# Side-chain replacements in an antibody Fv against an XRE-family regulator

The starting design is an antibody Fv whose heavy and light chains both rest against helices of the target, a transcriptional regulator from Amycolatopsis with an XRE-family helix-turn-helix domain. The sequence used may represent just one domain of that protein.

Target: MHEATPELGAALRAARKNAHWGVRELARRVGVHPAVISSWELGHRTPKPLDVAGILGALGVVGEQRQWILRMALTADLDRSLPGG

Starting design: VH: EVQLQESGPSLVKPSQTLSLTCSVTGDSITNFPWSWIRKFPGNKLEYMGYISASGSTIYHPSLKSRISITRDTSKNQYYLQLNSVTTEDTATYYCARPPYDYWGQGTSVTVSS VL: DIVLTQSPATLSVTPGDSVSLSCRASQSVKNILHWYQQKSHESPRLLIKYDGTLESGIPSRFSGSGSGTDFTLSINSVETEDFGMYFCQQSRPRLATFGGGTKLEIK

Predicted complex (target, then binder):
Amino acid sequence: MHEATPELGAALRAARKNAHWGVRELARRVGVHPAVISSWELGHRTPKPLDVAGILGALGVVGEQRQWILRMALTADLDRSLPGG
Amino acid sequence: EVQLQESGPSLVKPSQTLSLTCSVTGDSITNFPWSWIRKFPGNKLEYMGYISASGSTIYHPSLKSRISITRDTSKNQYYLQLNSVTTEDTATYYCARPPYDYWGQGTSVTVSS
Amino acid sequence: DIVLTQSPATLSVTPGDSVSLSCRASQSVKNILHWYQQKSHESPRLLIKYDGTLESGIPSRFSGSGSGTDFTLSINSVETEDFGMYFCQQSRPRLATFGGGTKLEIK
């Protein structure tokens, strides 16, 4: 049971909103459909660490906030290394 | 530099509501989750709950019926309300940022008649 | 709920001794466990984050090891400023919990 995905999604949504970006602009910048961004933010899908790094780079998130969010992404990815399905 | 400071009453009567404020400087509270933690007499720490960067809350199950954590982003403050307190709620209350690398100084609260 | 059990409850040592403090989790917390020091009348101070990453400004005599359920904080050559309480803390996935603490005191 992966409970970390909603917190990662909430952090990504907050970072996007704090940068004053819309979902469509972020999706364009990182090269995905806007529905993918929404799914990640709501915790319906778990982004890979590389996707998270791309998002944070696009949003200009640096320092301790970047480290915190990437750590969550790495933890979520580690939990998926042996998927149950 | 991020700094956190708790404020509120040091004495609360049983059955009343404990209300505390955490004032944050050096960063926007919308960038991180923010938590309340308390230390009981005897040095036991309890994580009470947090408010996420997006404003959603998660509470310790034993407190869920009595606790509320809120924030005011325009003041860069977040708050604790703990209803129906008893002497067992006597503790030092801390605000903190996860990972818990920034803590307030703590505020001592006594629940007594 | 994940319960963290710290042992021993009290550890009496002479400055210069090397010590290990134990934290055992009731279920796996992967590699996400933090260690804090708290001295009298002070706020907790983060020492080790995750499974061994030393927080900036913390002396290298502190180290953390372990994963899953068994974690250790080691202090190589204890100094007088090291006496106080030590707590482990996990934050997987949604709700943090703390261990009961180990008191490090002078013999």

All structures and binding effects described here are computed, and none has been measured. Numbering runs sequentially along each chain rather than by an antibody scheme. Binder residues are labelled heavy or light.

In CDR-H1, heavy T30 and N31 hydrogen-bond to target N18, and heavy N31 also engages target Q65. Heavy F32 lies against target E64, Q65 and W68, with heavy P33 and P99 also meeting W68. Target E64 forms a salt bridge with heavy R97 and a hydrogen bond with heavy Y102, although the like charge of heavy D101 is close by. Light Y50, I32 and K30 meet target R71, T75 and D79, respectively.

Each mutant is made from, and compared with, the best design so far, called the template.

## Light I to Q at position 32

Light I32, in CDR-L1, rests against target T75. Against the target, glutamine here makes for an essentially unchanged binder in the prediction, and the template stays.

The new amide hydrogen-bonds to T75. Threonine offers both a methyl and a hydroxyl group, so a nonpolar contact may simply have been traded for a polar one of similar worth.

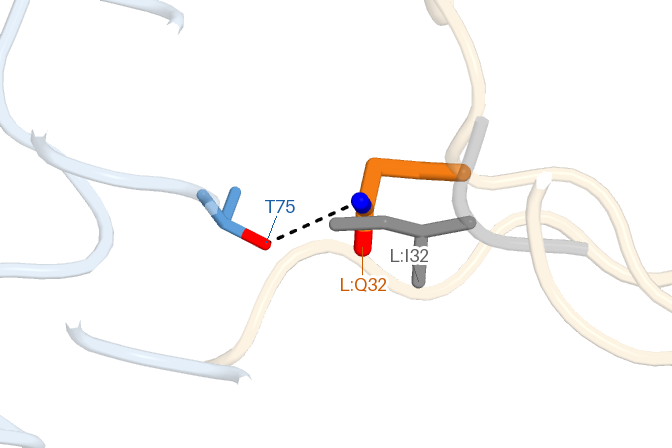
Light I to Q at position 32 beside target T75, with the old side chain gray, the new one orange and target residues blue. These views use one predicted model apiece and draw its polar contacts as dashes; only those that persist from model to model count as bonds in the text.

## Light N to R at position 31

Light N31, also in CDR-L1, only grazes target L78. Adding this replacement to the binder should make binding little different, so it is not kept.

The arginine brushes target L78 and L82 without finding a charged partner, which probably explains its lack of effect. Elsewhere, heavy Y102 loses its packing against target E64.

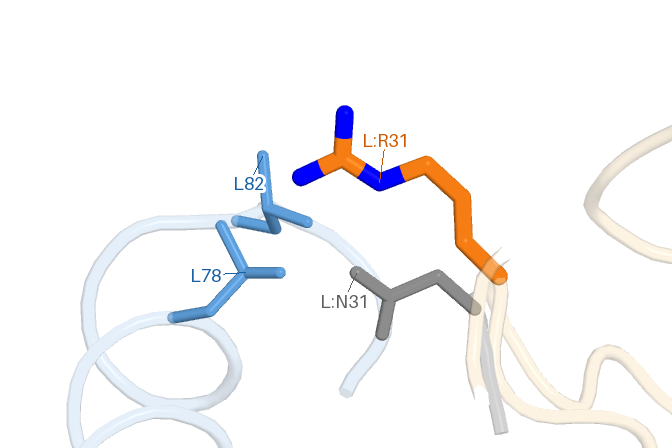
Light N to R at position 31, with target L78 and L82.

## Heavy S to N at position 52

Heavy S52, in CDR-H2, makes only glancing contact with target A10. As far as binding the target goes, asparagine is predicted to be beneficial, and this mutant becomes the template.

Heavy N52 hydrogen-bonds to target E7. Its neighbours engage too: heavy Y50 now lies against E7 and hydrogen-bonds to it, while heavy S54 settles against A10. The longer amide side chain seems to help draw the whole loop onto this helix.

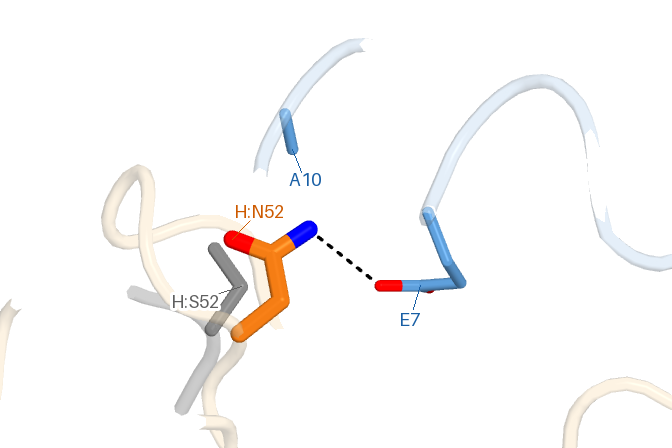
Heavy S to N at position 52, with target E7 and A10.

## Light K to R at position 30 and T to E at position 53

In the template, light K30 forms a salt bridge with target D79 and touches target L82 and G85. Light T53, in CDR-L2, has no lasting target contact. On the computed evidence, the pair is a gain for binding, and both replacements are carried forward.

Light R30 keeps the D79 bridge and the L82 contact, though not that with G85. Light E53 adds a salt bridge to target R71. This new charge pair is a plausible source of the gain, but the arginine may also contribute.

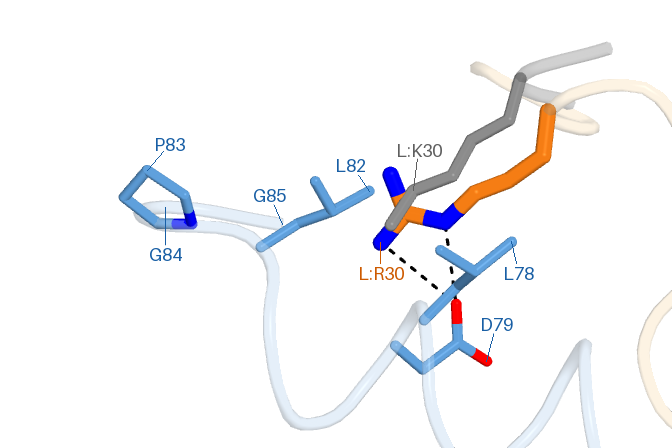
Light K to R at position 30, with target L78, D79, L82 and G85.

## Light Y to E at position 50 and R to N at position 94

Light Y50, in CDR-L2, lies against target R71, while light R94, in CDR-L3, skims target E3 and E7. These replacements are expected to weaken binding and are set aside.

Light E50 keeps contact with R71 and forms a salt bridge to it, and light N94 hydrogen-bonds to the E3 backbone. Heavy S54 loses a hydrogen bond that it makes to the target A10 backbone in the template. The new bonds do not explain the decline. A second carboxylate near light E53 may be a poor substitute for an aromatic ring, or the loss of positive charge near E3 and E7 may matter.

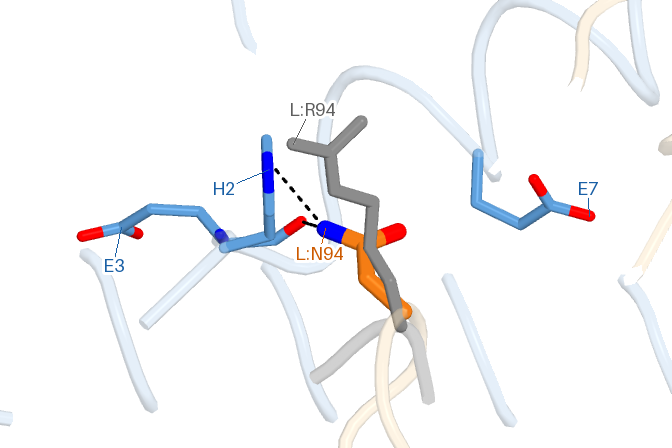
Light R to N at position 94, with target H2, E3 and E7.

## Heavy S to G at position 54 and Y to I at position 102

Heavy S54 touches target A10 and bonds to its backbone. Heavy Y102, in CDR-H3, rests against target E64 and hydrogen-bonds to it. Against the target, the two replacements make for a binder predicted to be about the same, and the template stands.

Neither new residue holds a target contact. The original contacts therefore appear dispensable, unless opposing effects cancel. This also cautions against blaming other declines on the S54 bond alone.

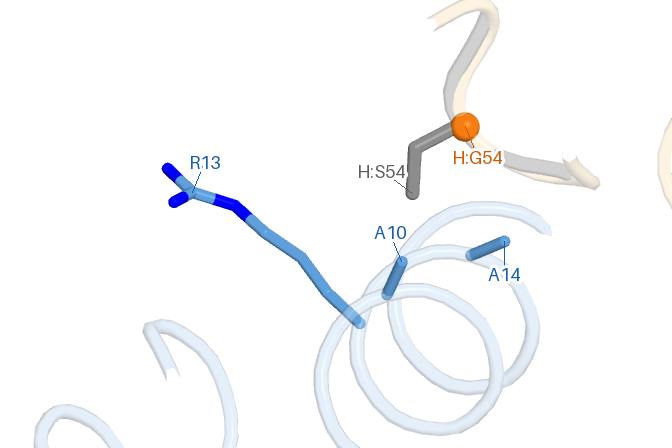
Heavy S to G at position 54, with target A10, R13 and A14.

## Heavy T to L at position 30 and N to Q at position 52

Heavy T30 hydrogen-bonds to target N18 through both backbone and side chain, and heavy N52 bonds to target E7. Adding these replacements should make binding weaker, so neither is retained.

Leucine has no hydroxyl and keeps only the backbone bond. Glutamine still bonds to E7 and also reaches the backbone of target T5, while heavy S54 loses its bond to A10. The missing hydroxyl could be responsible, as could a longer amide that seats CDR-H2 differently.

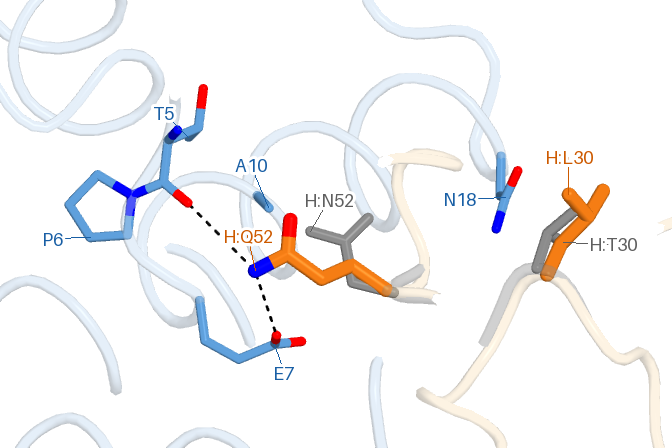
Heavy T to L at position 30 and N to Q at position 52, with target T5, E7, A10 and N18.

## Heavy F to I at position 32 and R to W at position 97

Heavy F32 lies across target E64, Q65 and W68, and heavy R97 pairs with the charge of E64. For binding the target, this combination is predicted to be strongly detrimental, and it is dropped.

The mutant cannot be placed reliably on the target, so its contacts are unknown. Losing a broad aromatic surface together with the counter-charge for E64 plausibly undermines this patch, though the two effects cannot be separated.

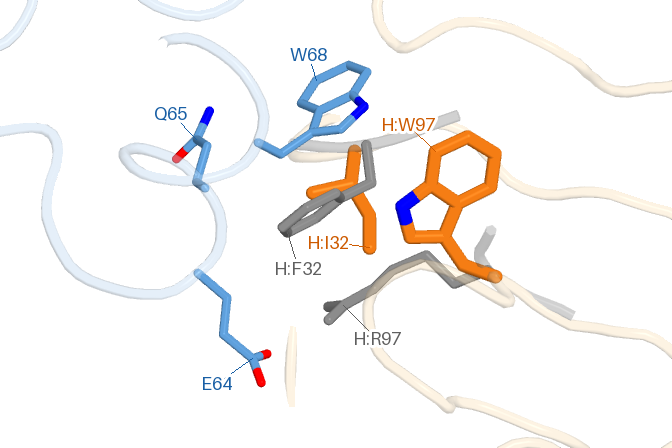
Heavy F to I at position 32 and R to W at position 97, laid onto the template's pose, with target E64, Q65 and W68.

## Heavy I to R at position 58 and light Y to I at position 50

Heavy I58, in CDR-H2, lightly brushes target E7, and light Y50 supports target R71. As modelled, the pair is a loss for binding, and the template is unchanged.

Heavy R58 only grazes target E3, with no salt bridge. Light I50 loses touch with the target, and the heavy S54 bond to A10 disappears. A short, branched side chain probably cannot replace the flat ring against R71, although the arginine may share the blame.

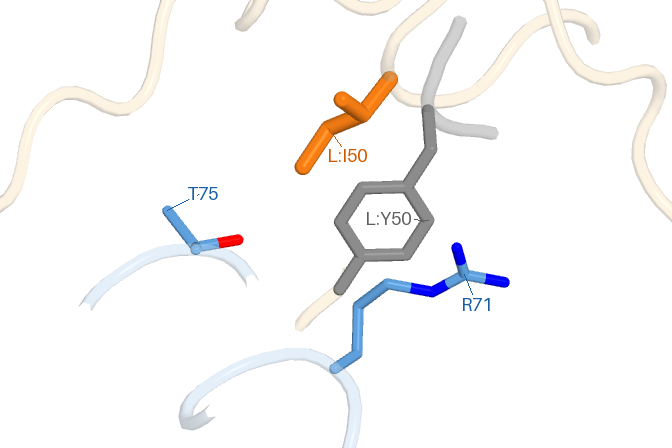
Light Y to I at position 50, with target R71 and T75.

## Heavy F to V at position 32 and light Y to W at position 50

Heavy F32 covers the patch around target W68, and light Y50 meets target R71. The replacements are expected to weaken binding greatly and are discarded.

No dependable binding arrangement emerges. Valine may be too small to fill the space left by phenylalanine, and tryptophan may be too bulky beside R71. Both mutants lacking heavy F32 fare very poorly, which suggests that its ring matters, but each carries another replacement.

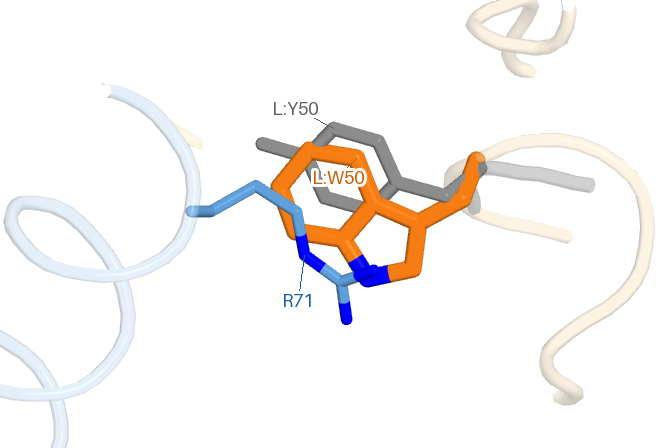
Light Y to W at position 50, laid onto the template's pose, with target R71.

## Heavy Y to V at position 100 and light R to F at position 30

Heavy Y100, in CDR-H3, makes no persistent target contact. Light R30 bridges to target D79 and touches target L82. Against the target, these replacements make for a much worse predicted binder and are not kept.

Light F30 lies against target L78 and L82 but cannot form the salt bridge, and the heavy S54 bond is again lost. Nonpolar contact seems a poor exchange for the charge pair. Heavy V100 remains out of contact, though it could alter the loop's internal support.

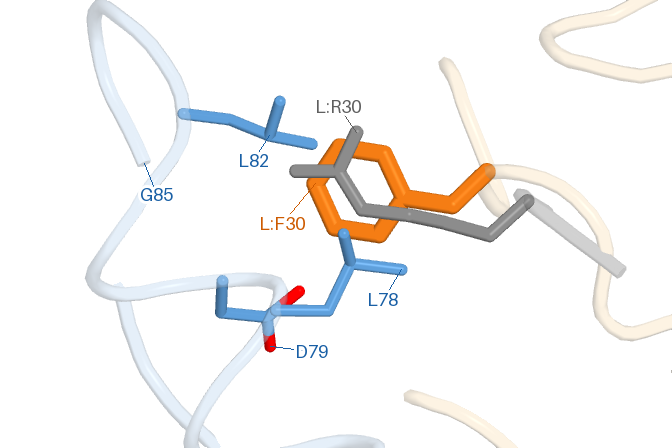
Light R to F at position 30, with target L78, D79, L82 and G85.

## Heavy Y to T at position 50 and Y to F at position 102

Heavy Y50 and Y102 each rest against a target glutamate and hydrogen-bond to it, E7 and E64 respectively. Adding both replacements should make binding weaker, and the template remains.

Heavy T50 no longer reaches the target, heavy F102 scarcely meets E64, and heavy S54 loses its bond. Because an earlier mutant tolerates the loss of both Y102 and S54, position 50 is the likelier cause.

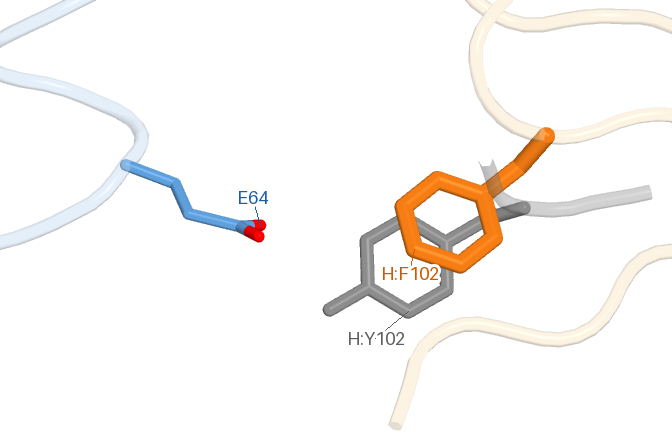
Heavy Y to F at position 102, with target E64.

## Heavy N to K at position 52 and light R to V at position 30

Heavy N52 hydrogen-bonds to target E7, and light R30 pairs with target D79. As far as binding goes, the combination is computed to be severely detrimental, so it is set aside.

Heavy K52 lies against E7 without forming a salt bridge. Light V30 touches target L78 and L82 but gives up the D79 bridge. Heavy T30 also loses its side-chain bond to target N18, and heavy S54 leaves A10. The result again fits a need for positive charge at light position 30, though the heavy-chain disruption could matter as much.

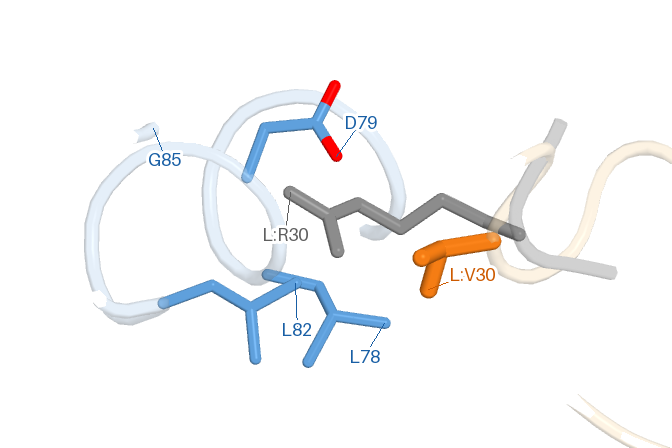
Light R to V at position 30, with target L78, D79, L82 and G85.

## Light I to Q at position 32 and S to T at position 91

Light I32 rests against target T75, and light S91, in CDR-L3, has no sustained target contact. By prediction, this pair is a gain for binding, and it becomes the template.

Light Q32 hydrogen-bonds to T75, while light T91 stays out of contact. The same glutamine is neutral on the starting design, so the contacts alone do not explain the gain. Threonine may steady the neighbouring loops, or the glutamine may benefit from replacements adopted since.

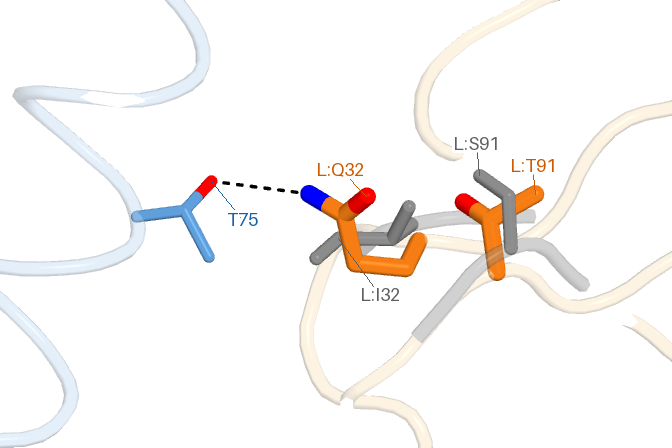
Light I to Q at position 32 and S to T at position 91, with target T75.

## Heavy Y to R at position 50 and light Q to T at position 32

Heavy Y50 lies against target E7 and bonds to it, and light Q32 bonds to target T75. These replacements are expected to weaken binding and are not adopted.

Heavy R50 forms a salt bridge with E7, but the shorter light T32 only just reaches T75. The Fv shifts, bringing light P93 against target A4 and taking heavy S54 off A10. The new charge pair apparently does not make up for the lost ring, the lost T75 bond and the altered seating.

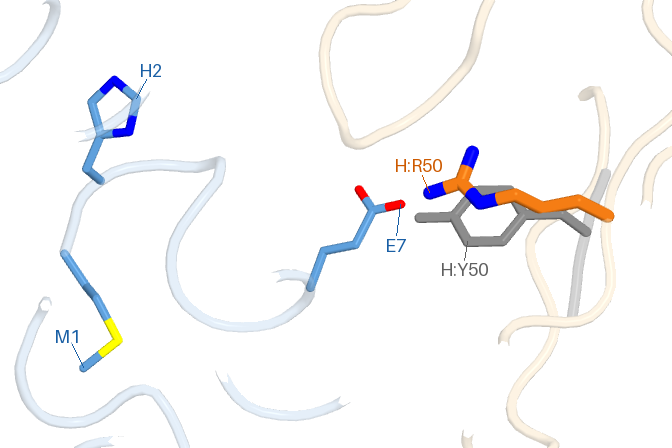
Heavy Y to R at position 50, with target M1, H2 and E7.

## The resulting design

The best design carries heavy S to N at position 52, together with light K to R at position 30, I to Q at position 32, T to E at position 53 and S to T at position 91.

Final design: VH: EVQLQESGPSLVKPSQTLSLTCSVTGDSITNFPWSWIRKFPGNKLEYMGYINASGSTIYHPSLKSRISITRDTSKNQYYLQLNSVTTEDTATYYCARPPYDYWGQGTSVTVSS VL: DIVLTQSPATLSVTPGDSVSLSCRASQSVRNQLHWYQQKSHESPRLLIKYDGELESGIPSRFSGSGSGTDFTLSINSVETEDFGMYFCQQTRPRLATFGGGTKLEIK

Its predicted binding is far better than that of the starting design, and its interface is modelled with moderate confidence. In this model, light R92 also bridges to target D79. Heavy Y50 and S54 hold the helix bearing target E7 and A10, while the heavy N52 bond to E7 is no longer evident.

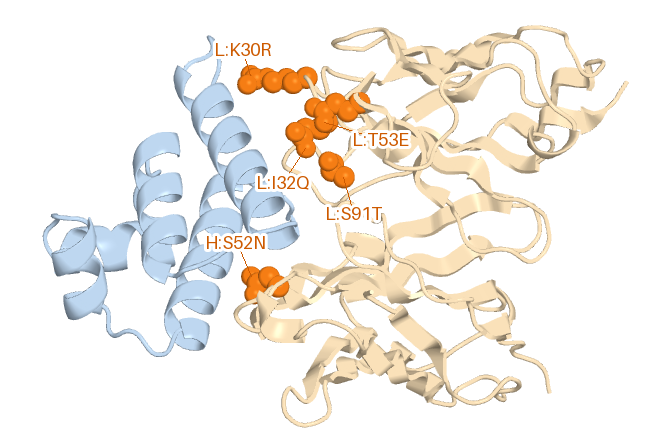
The whole final complex, with the target pale blue, the binder pale orange and side chains that differ from the start as orange spheres.

## What this target wants from a binder

On the heavy chain, the predictions favor aromatic F32 against target E64, Q65 and W68, with positive R97 beside E64. They favor hydrogen-bonding side chains at positions 30 and 31 for target N18, and Y50 with the compact amide N52 near target E7. Heavy positions 54 and 102 appear more forgiving.

On the light chain, they favor positive charge at position 30 for target D79, and tyrosine at position 50 with glutamate at position 53 for target R71. Glutamine at position 32, facing target T75, is favored in company with threonine at position 91.

The predictions disfavor smaller aliphatic residues at heavy position 32, nonpolar residues at light position 30, and the replacements tried for either Y50. Most of this evidence comes from paired replacements, so individual assignments remain inferences. A new salt bridge is no guarantee of better predicted binding, particularly when it comes at the cost of a well-placed ring.